# Nanobody variants against transposase InsO

The target is transposase InsO and inactivated derivatives, from Alphaproteobacteria.

Target sequence: MRKRGGRKRALGTRRPLALPSRPGERWSLDFVSDAFTDGRRFRVLAVVDDFTRECLCLVADTSLSGARLARELDSLIAKRGKPRTIVSDNGTEMTSMAILKWCQETKVEWHYIAPGKPMQNGFVESFNGSFRDECLNETLFSTLTQARTAITAWKEDYNRNRPHSSLGNITPSEFAMKMAMEKQAA

Starting nanobody sequence: EVQLVESGGGVVQPGGSLRLSCAASGFTFPILVMYWYRQAAGIERELIASILSDGTADFVDSVKGRFTISRDNSENTMYLQMNSLRAEDTGLYYCASIAEPSGNDFRLEFYWGQGTLVTVSS

Modelled complex:
């Protein structure tokens, strides 16, 4: 058995381990880039629950800083509760002081995966591929409002109408509901 | 083996200066971001500064204007220049970074040095 360093870390104190065993345990996030018809760029913050496969948010904007990411995560936590772990690549926003401070304050563990390497949470990469192919590439957007409308509709359709074999051929929303009811009955 | 080694700590009077160094080895280069943390007795480690591979730096408000940070990518070394030191700056200063460990692991891990002690007292 190989050991690495041996010390706990303030940010991302554990390397990513096995897949999560319950909803709300681990979120994965990434940014997906696109452009308007006039060539201006925008990005979409995508956050998914690694257990339920539910898309928790898709936030489109022309500027998404580490501080903005922290505010969006605060909004998600208010709605969904705090995850134990967040997983991402090591992009500038995810390694910003705003996010490190946010992690210190919330005690959320942030784990980073090397760009371009296979990772256990390859679901977010598959999710982003589907999102790009089925939503972003299917529509030419001229305004941010137009993009946000289409993205919201796609997110709702994905969560409610897409069965996953990994979930026993039910949708992410159905699986999340099932798990929430099991937690209340316990 | 990934290692971070701090040096340059010591005892200094209020208003004095120290320069800390952090030498990195065993990383897959370039190291995208490096950090300085400090820890006073009885308090959690506090992030105080960061520097990206392109030299872009950021600081917490309590050290802005007094501390500067730089890095030498050819020597894989980061520096923290601490000026106008105050008693509240006393603590153990840690260098940190996110790096791919050696071996076949797909995860980046957060690595810490052992720390270098800075004491500001009259």
């Amino acid at each position: 058995m190989r050991k690495r360093g041996g010390r706990k870390r303030a940010l991302g104190t554990r390397r990513p381990l096995a897949l999560p065993s319950r909803p709300g345990e681990r979120w994965s996030l990434d940014f997906v880039s696109d452009a308007f018809t006039d060539g201006r760029r925008f990005r979409v913050l995508a956050v998914v629950d690694d257990f339920t496969r539910e898309c928790l948010c898709l936030v489109a904007d022309t500027s998404l800083s580490g501080a903005r990411l922290a505010r969006e995560l605060d909004s998600l936590i208010a709605k969904r509760g705090k995850p134990r772990t967040i997983v991402s690549d090591n992009g500038t926003e995810m390694t910003s002081m705003a996010i490190l401070k946010w992690c210190q304050e919330t005690k959320v563990e942030w784990h980073y995966i090397a760009p371009g390497k296979p990772m256990q949470n390859g679901f977010v990469e598959s999710f982003n591929g589907s999102f790009r192919d089925e939503c972003l590439n299917e529509t030419l957007f001229s305004t941010l409002t137009q993009a946000r409308t289409a993205i919201t509709a796609w997110k709702e359709d994905y969560n409610r109408n897409r069965p996953h074999s990994s979930l026993g051929n039910i949708t992410p929303s159905e699986f999340a509901m099932k798990m929430a009811m099991e937690k209340q009955a316990a | 083996e990934v290692q971070l080694v701090e040096s340059g700590g010591g005892v200094v009077q209020p208003g004095g200066s120290l320069r800390l160094s952090c030498a990195a080895s065993g990383f897959t280069f370039p190291i995208l971001v490096m950090y300085w943390y400090r820890q006073a007795a009885g308090i959690e480690r506090e992030l105080i500064a960061s520097i990206l591979s392109d030299g872009t730096a950021d600081f917490v408000d309590s050290v802005k204007g007094r501390f500067t940070i730089s890095r030498d990518n050819s020597e894989n070394t980061m520096y923290l220049q601490m000026n106008s030191l105050r008693a509240e700056d006393t603590g153990l200063y840690y260098c940190a970074s996110i790096a791919e460990p050696s071996g076949n692991d797909f995860r980046l891990e957060f690595y810490w040095g052992q720390g270098t002690l800075v004491t500001v007292s009259s």

All structures and effects on binding described here are computed by a model rather than measured.

## Step 1: N104->S

The starting nanobody is the first template, meaning the best design so far. Its N104, in CDR3, has no steady contact with the target. Compared with the template, does the N104->S version bind better?

Prediction: No, binding declines, and the template stays. The variant has no reliable pose, and the contacts do not explain the loss.

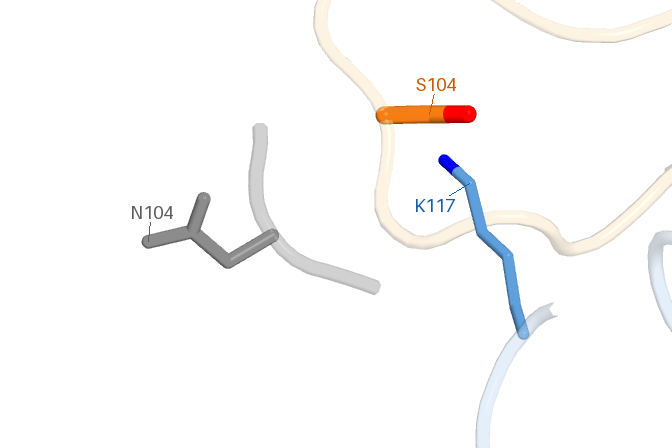
N104->S laid onto the template's pose near target K117, with the old side chain gray, the new one orange and target residues blue. Dashes in these pictures mark polar contacts in a single prediction; the description keeps to bonds found in a majority of the models.

## Step 2: F59->Y

Binder F59, in CDR2, only grazes target M97. Will F59->Y let the binder engage the target more strongly?

Prediction: No, far less strongly, so F59 stays. The variant cannot be placed with confidence. Tyrosine adds just a hydroxyl, which suggests that a polar group is unwelcome here.

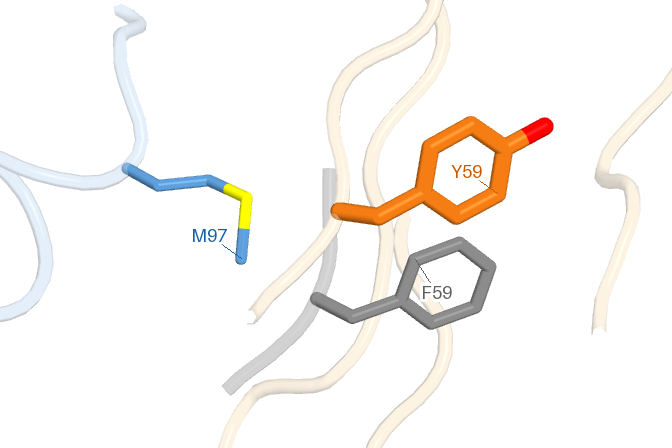
F59->Y beside target M97.

## Step 3: I98->Y

Binder I98, in CDR3, rests against target Y112. Does I98->Y weaken binding?

Prediction: Yes, greatly, and the edit is dropped. No dependable pose emerges, but an aromatic ring may be too bulky for the space that isoleucine fills.

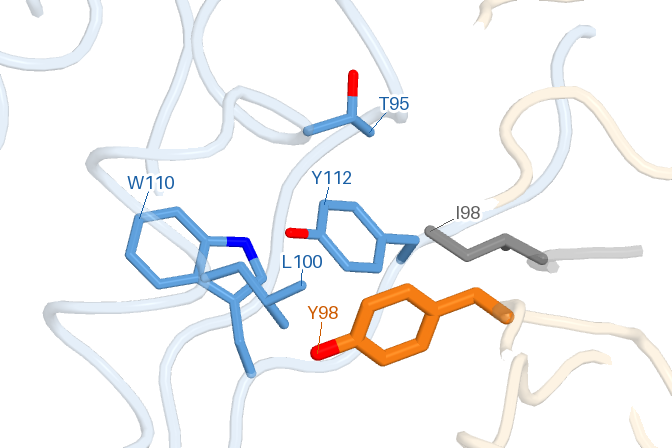
I98->Y among target T95, L100, W110 and Y112.

## Step 4: R107->Q + F110->Q

In the binder's CDR3, R107 lies near another positive charge, target R15, while F110 has no steady target contact. Does R107->Q + F110->Q improve binding over the template?

Prediction: No, binding declines sharply, and neither edit is kept. The pose is uncertain. Any relief of charge repulsion seems to be outweighed, though this pair cannot show which edit is responsible.

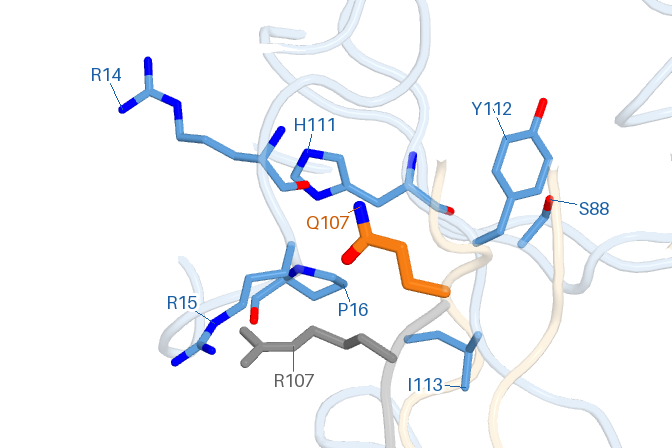
R107->Q laid onto the template's pose, with target residues including R14, R15 and H111.

## Step 5: E100->W

Binder E100, in CDR3, forms a salt bridge with target K117. Will E100->W give a stronger hold on the target?

Prediction: No, a much weaker one, so E100 stays. There is no trustworthy pose to inspect. Tryptophan removes the negative charge and adds a large ring, and either change could be costly.

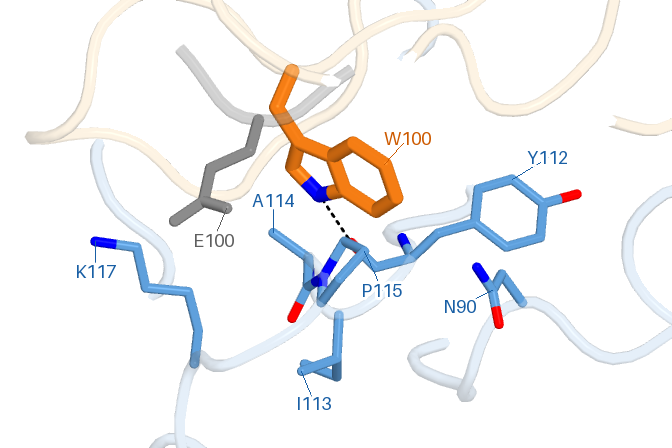
E100->W with target residues including N90, P115 and K117.

## Step 6: L108->W

Binder L108, in CDR3, nestles against target N90, Y112, I113 and A114, and its backbone hydrogen-bonds to that of Y112. Does L108->W weaken binding?

Prediction: Yes, by a wide margin, and the template is unchanged. The variant finds no convincing pose. Leucine is already closely surrounded, so tryptophan probably crowds the site and may disturb the backbone pairing.

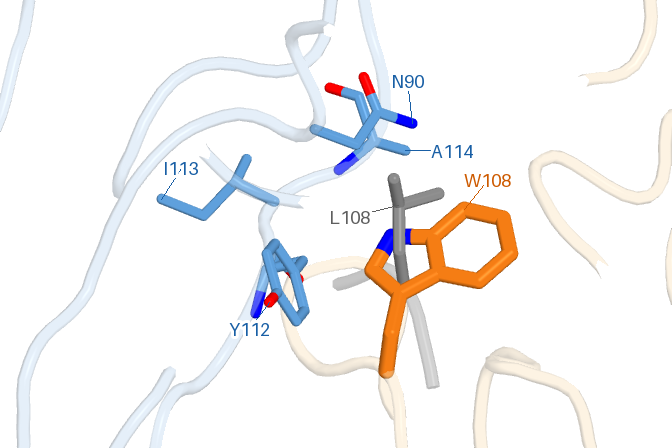
L108->W among target N90, Y112, I113 and A114.

## Step 7: Y111->I

Binder Y111, in CDR3, only brushes target R4 and R9. Does the Y111->I version bind better than the template?

Prediction: Yes, binding improves, and this variant becomes the template. I111 has no steady target contact, and the pose shifts. The benefit is probably indirect, perhaps because a smaller side chain lets CDR3 settle differently.

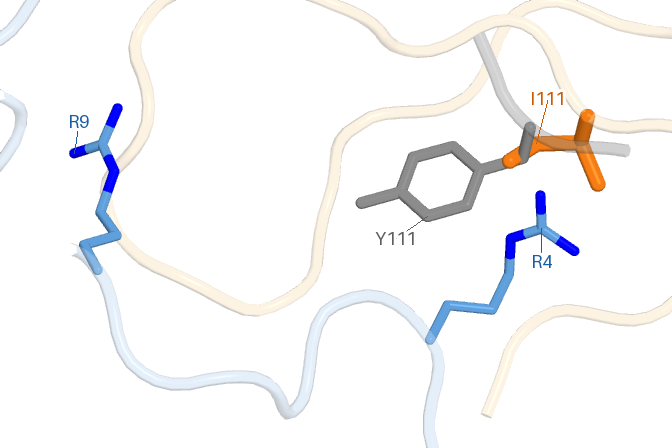
Y111->I with target R4 and R9.

## Step 8: F59->L + R107->V

Binder F59 still grazes target M97. In the shifted pose, binder R107 lies against target L17 and H111 and hydrogen-bonds to the latter. Will F59->L + R107->V let the binder engage more strongly?

Prediction: Yes, more strongly, and both edits are carried forward. L59 remains at the fringe of target M97, while V107 keeps arginine's packing partners without the hydrogen bond. Binder E100 loses its salt bridge to target K117 but gains a backbone hydrogen bond to target R7. Binder L108 now reaches target P115, and binder E109 meets target R7.

A compact, uncharged valine may suit a nonpolar spot on this arginine-rich stretch of the target, but neither edit can be credited alone.

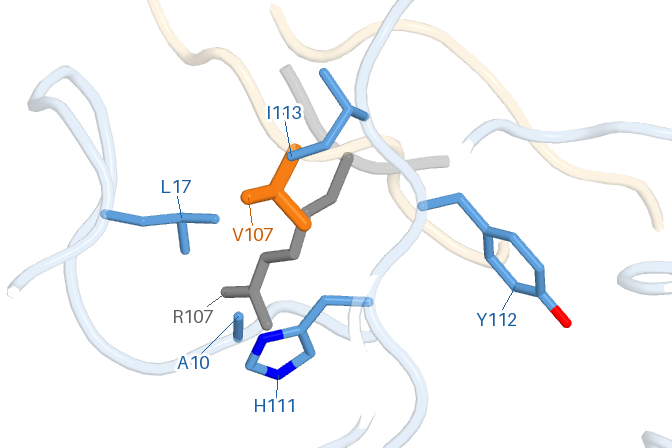
R107->V with target A10, L17, H111, Y112 and I113.

## Step 9: L32->Y

Binder L32, in CDR1, makes only glancing contact with target N90. Does L32->Y weaken binding?

Prediction: No, it strengthens binding, and Y32 joins the template. The tyrosine sits against target P115. The pose shifts, and binder E100 loses its backbone hydrogen bond to target R7, while binder V107 leaves target H111. Aromatic rings often pack well against proline, which may account for the gain.

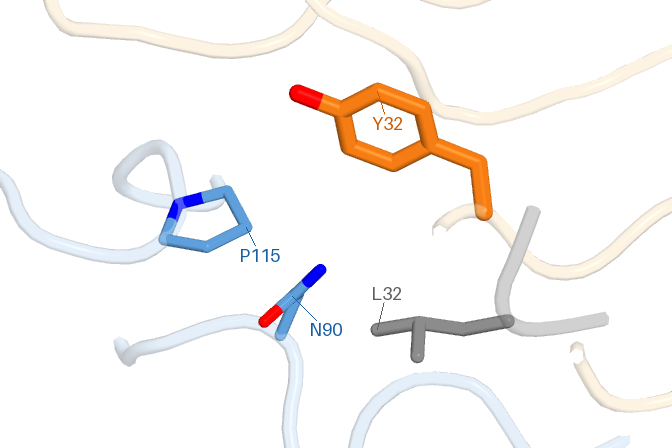
L32->Y beside target N90 and P115.

## Step 10: F110->Q

In the current template, binder F110 leans on target L100. Does F110->Q on its own improve binding?

Prediction: No, binding falls steeply, so F110 stays. Q110 has no steady target contact, and the pose shifts. Polar glutamine is probably a poor substitute for a ring against leucine. The same edit may have contributed in step 4, where F110 lacked that contact, so the ring might also support the shape of CDR3.

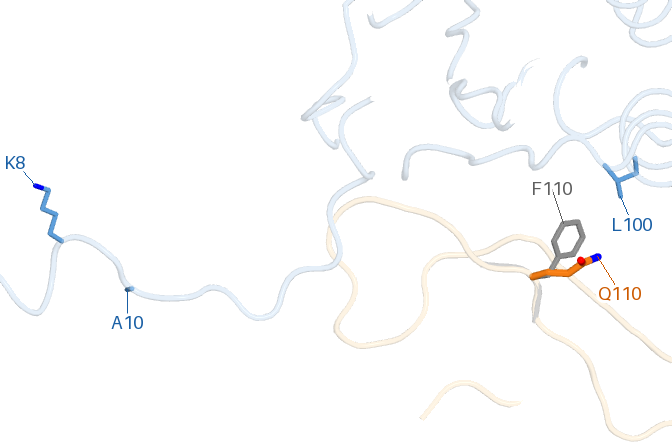
F110->Q with target K8, A10 and L100.

## Step 11: I98->L + V107->R

Binder I98 now touches target L100 as well as Y112, and binder V107 rests on target L17. Will I98->L + V107->R tighten the binder's hold?

Prediction: No, the hold weakens, and both edits are dropped. L98 keeps target Y112 but exchanges L100 for T95. R107 touches target L17 and regains its packing and hydrogen bond with target H111. The altered fit at 98 or the restored positive charge could be the cost. Either way, an extra hydrogen bond does not guarantee a better design.

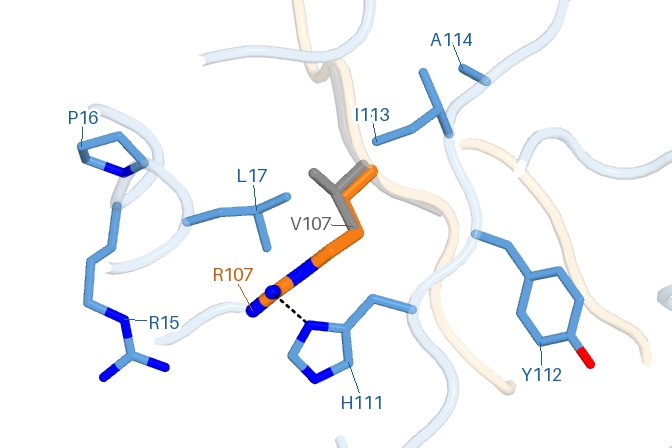
V107->R with target residues including R15, L17 and H111.

## Step 12: S50->I + L59->Y

In the binder's CDR2, S50 sits against target M97, which L59 scarcely reaches. Does S50->I + L59->Y weaken binding?

Prediction: Yes, severely, and the template stands. I50 contacts target S96 and M97, while Y59 still only skims M97. The pose shifts, with binder V60 gaining contact with that methionine and binder D58 losing it. Tyrosine at 59 is a suspect, given step 2, although the added bulk at 50 may also matter.

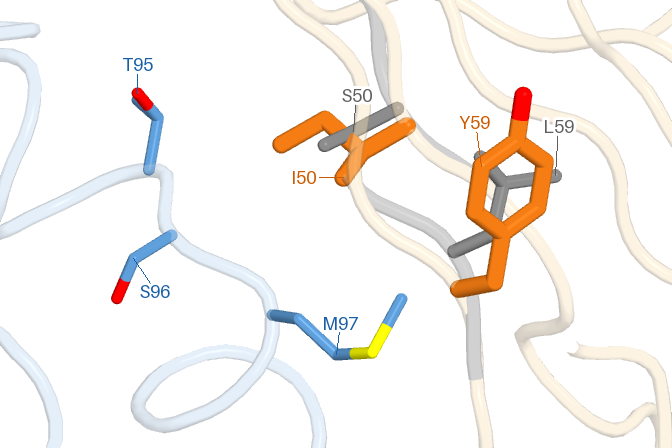
S50->I + L59->Y with target T95, S96 and M97.

## Step 13: D105->Y

Binder D105, in CDR3, has only faint contact with target K117. Compared with the template, does the D105->Y version bind better?

Prediction: No, binding is on a par, and D105 is retained. The pose shifts, Y105 settles against target T13 and R14, and binder F106 gains a backbone-to-backbone hydrogen bond with target T13. The new contacts apparently offer an alternative fit with no net advantage.

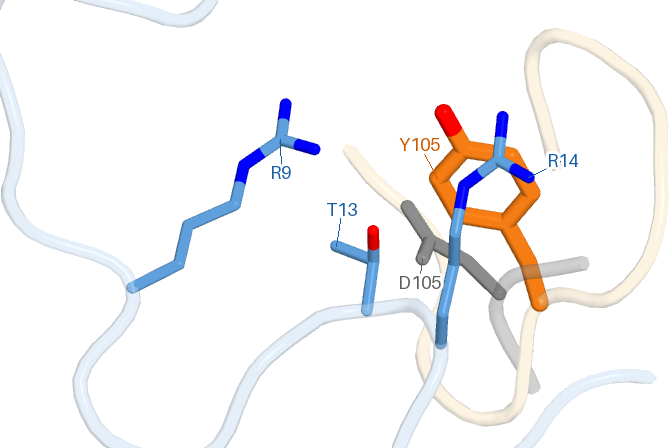
D105->Y with target R9, T13 and R14, the old binder laid onto the new pose.

## Step 14: I31->V

Binder I31, in CDR1, lightly touches target P115. Will I31->V let the binder engage more strongly?

Prediction: No, about as strongly, and I31 stays. The pose shifts, and the shorter valine has no steady target contact. That light touch probably contributes little.

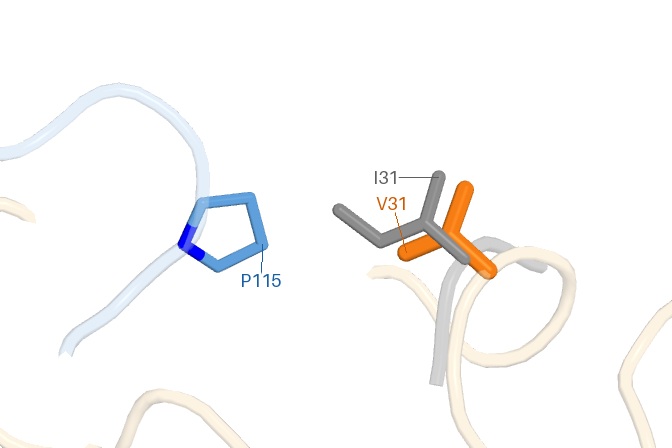
I31->V with target P115.

## Step 15: E109->K

Binder E109, in CDR3, lies against target R7 and R14 and forms salt bridges with both. Does the charge reversal E109->K weaken binding?

Prediction: No, binding looks unaffected, and the template keeps E109. K109 has no steady target contact, and the pose shifts. The arginines lie in a loop that may readily rearrange, and exposed salt bridges often add little because water competes for the charges.

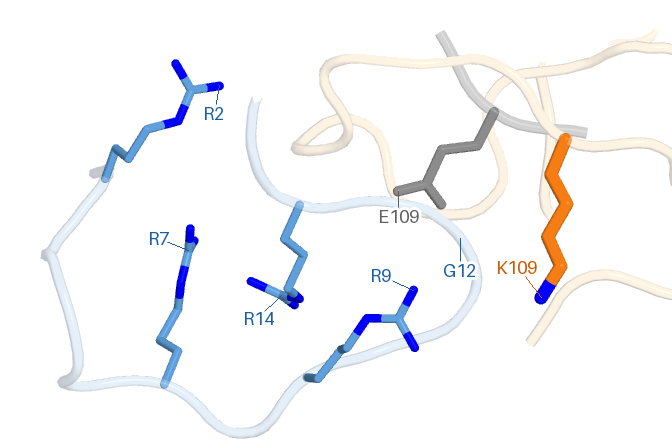
E109->K with target R2, R7, R9, G12 and R14.

## Which design ranks highest?

The template from step 9 ranks highest, carrying L32->Y + F59->L + R107->V + Y111->I. It is predicted to bind far better than the start, and its interface is modelled with confidence.

Final sequence: EVQLVESGGGVVQPGGSLRLSCAASGFTFPIYVMYWYRQAAGIERELIASILSDGTADLVDSVKGRFTISRDNSENTMYLQMNSLRAEDTGLYYCASIAEPSGNDFVLEFIWGQGTLVTVSS

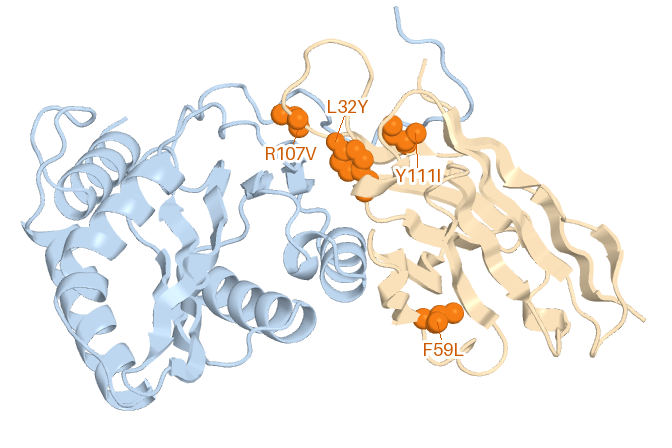
The whole final complex, with the target pale blue, the binder pale orange and the side chains that differ from the start as orange spheres.

## What does this target want from a binder?

The predictions favor a CDR3 that fits closely along target Y112 to K117, with binder L108 and F106 pairing backbones with target Y112 and A114. They favor aliphatic side chains at binder 98 and 108, namely isoleucine and leucine. Rings are preferred at binder 32, against target P115, and at binder 110, against target L100. Binder E100, whose salt bridge to target K117 is present in the final model, is preferred over tryptophan.

The target's helical residues T95, M97, L100 and Q104 form another patch, met by binder Y35, E44, R45, L47, S50 and D58, none of which is tested alone. Modest nonpolar side chains are favored at binder 59 and 107, as a pair, and at 111.

The predictions argue against large rings at binder 98, 100 and 108, tyrosine at 59, glutamine at 110 and serine at 104. The edits tried at binder 31, 105 and 109 make little difference, so a contact gained or lost in a model is not enough to judge a design.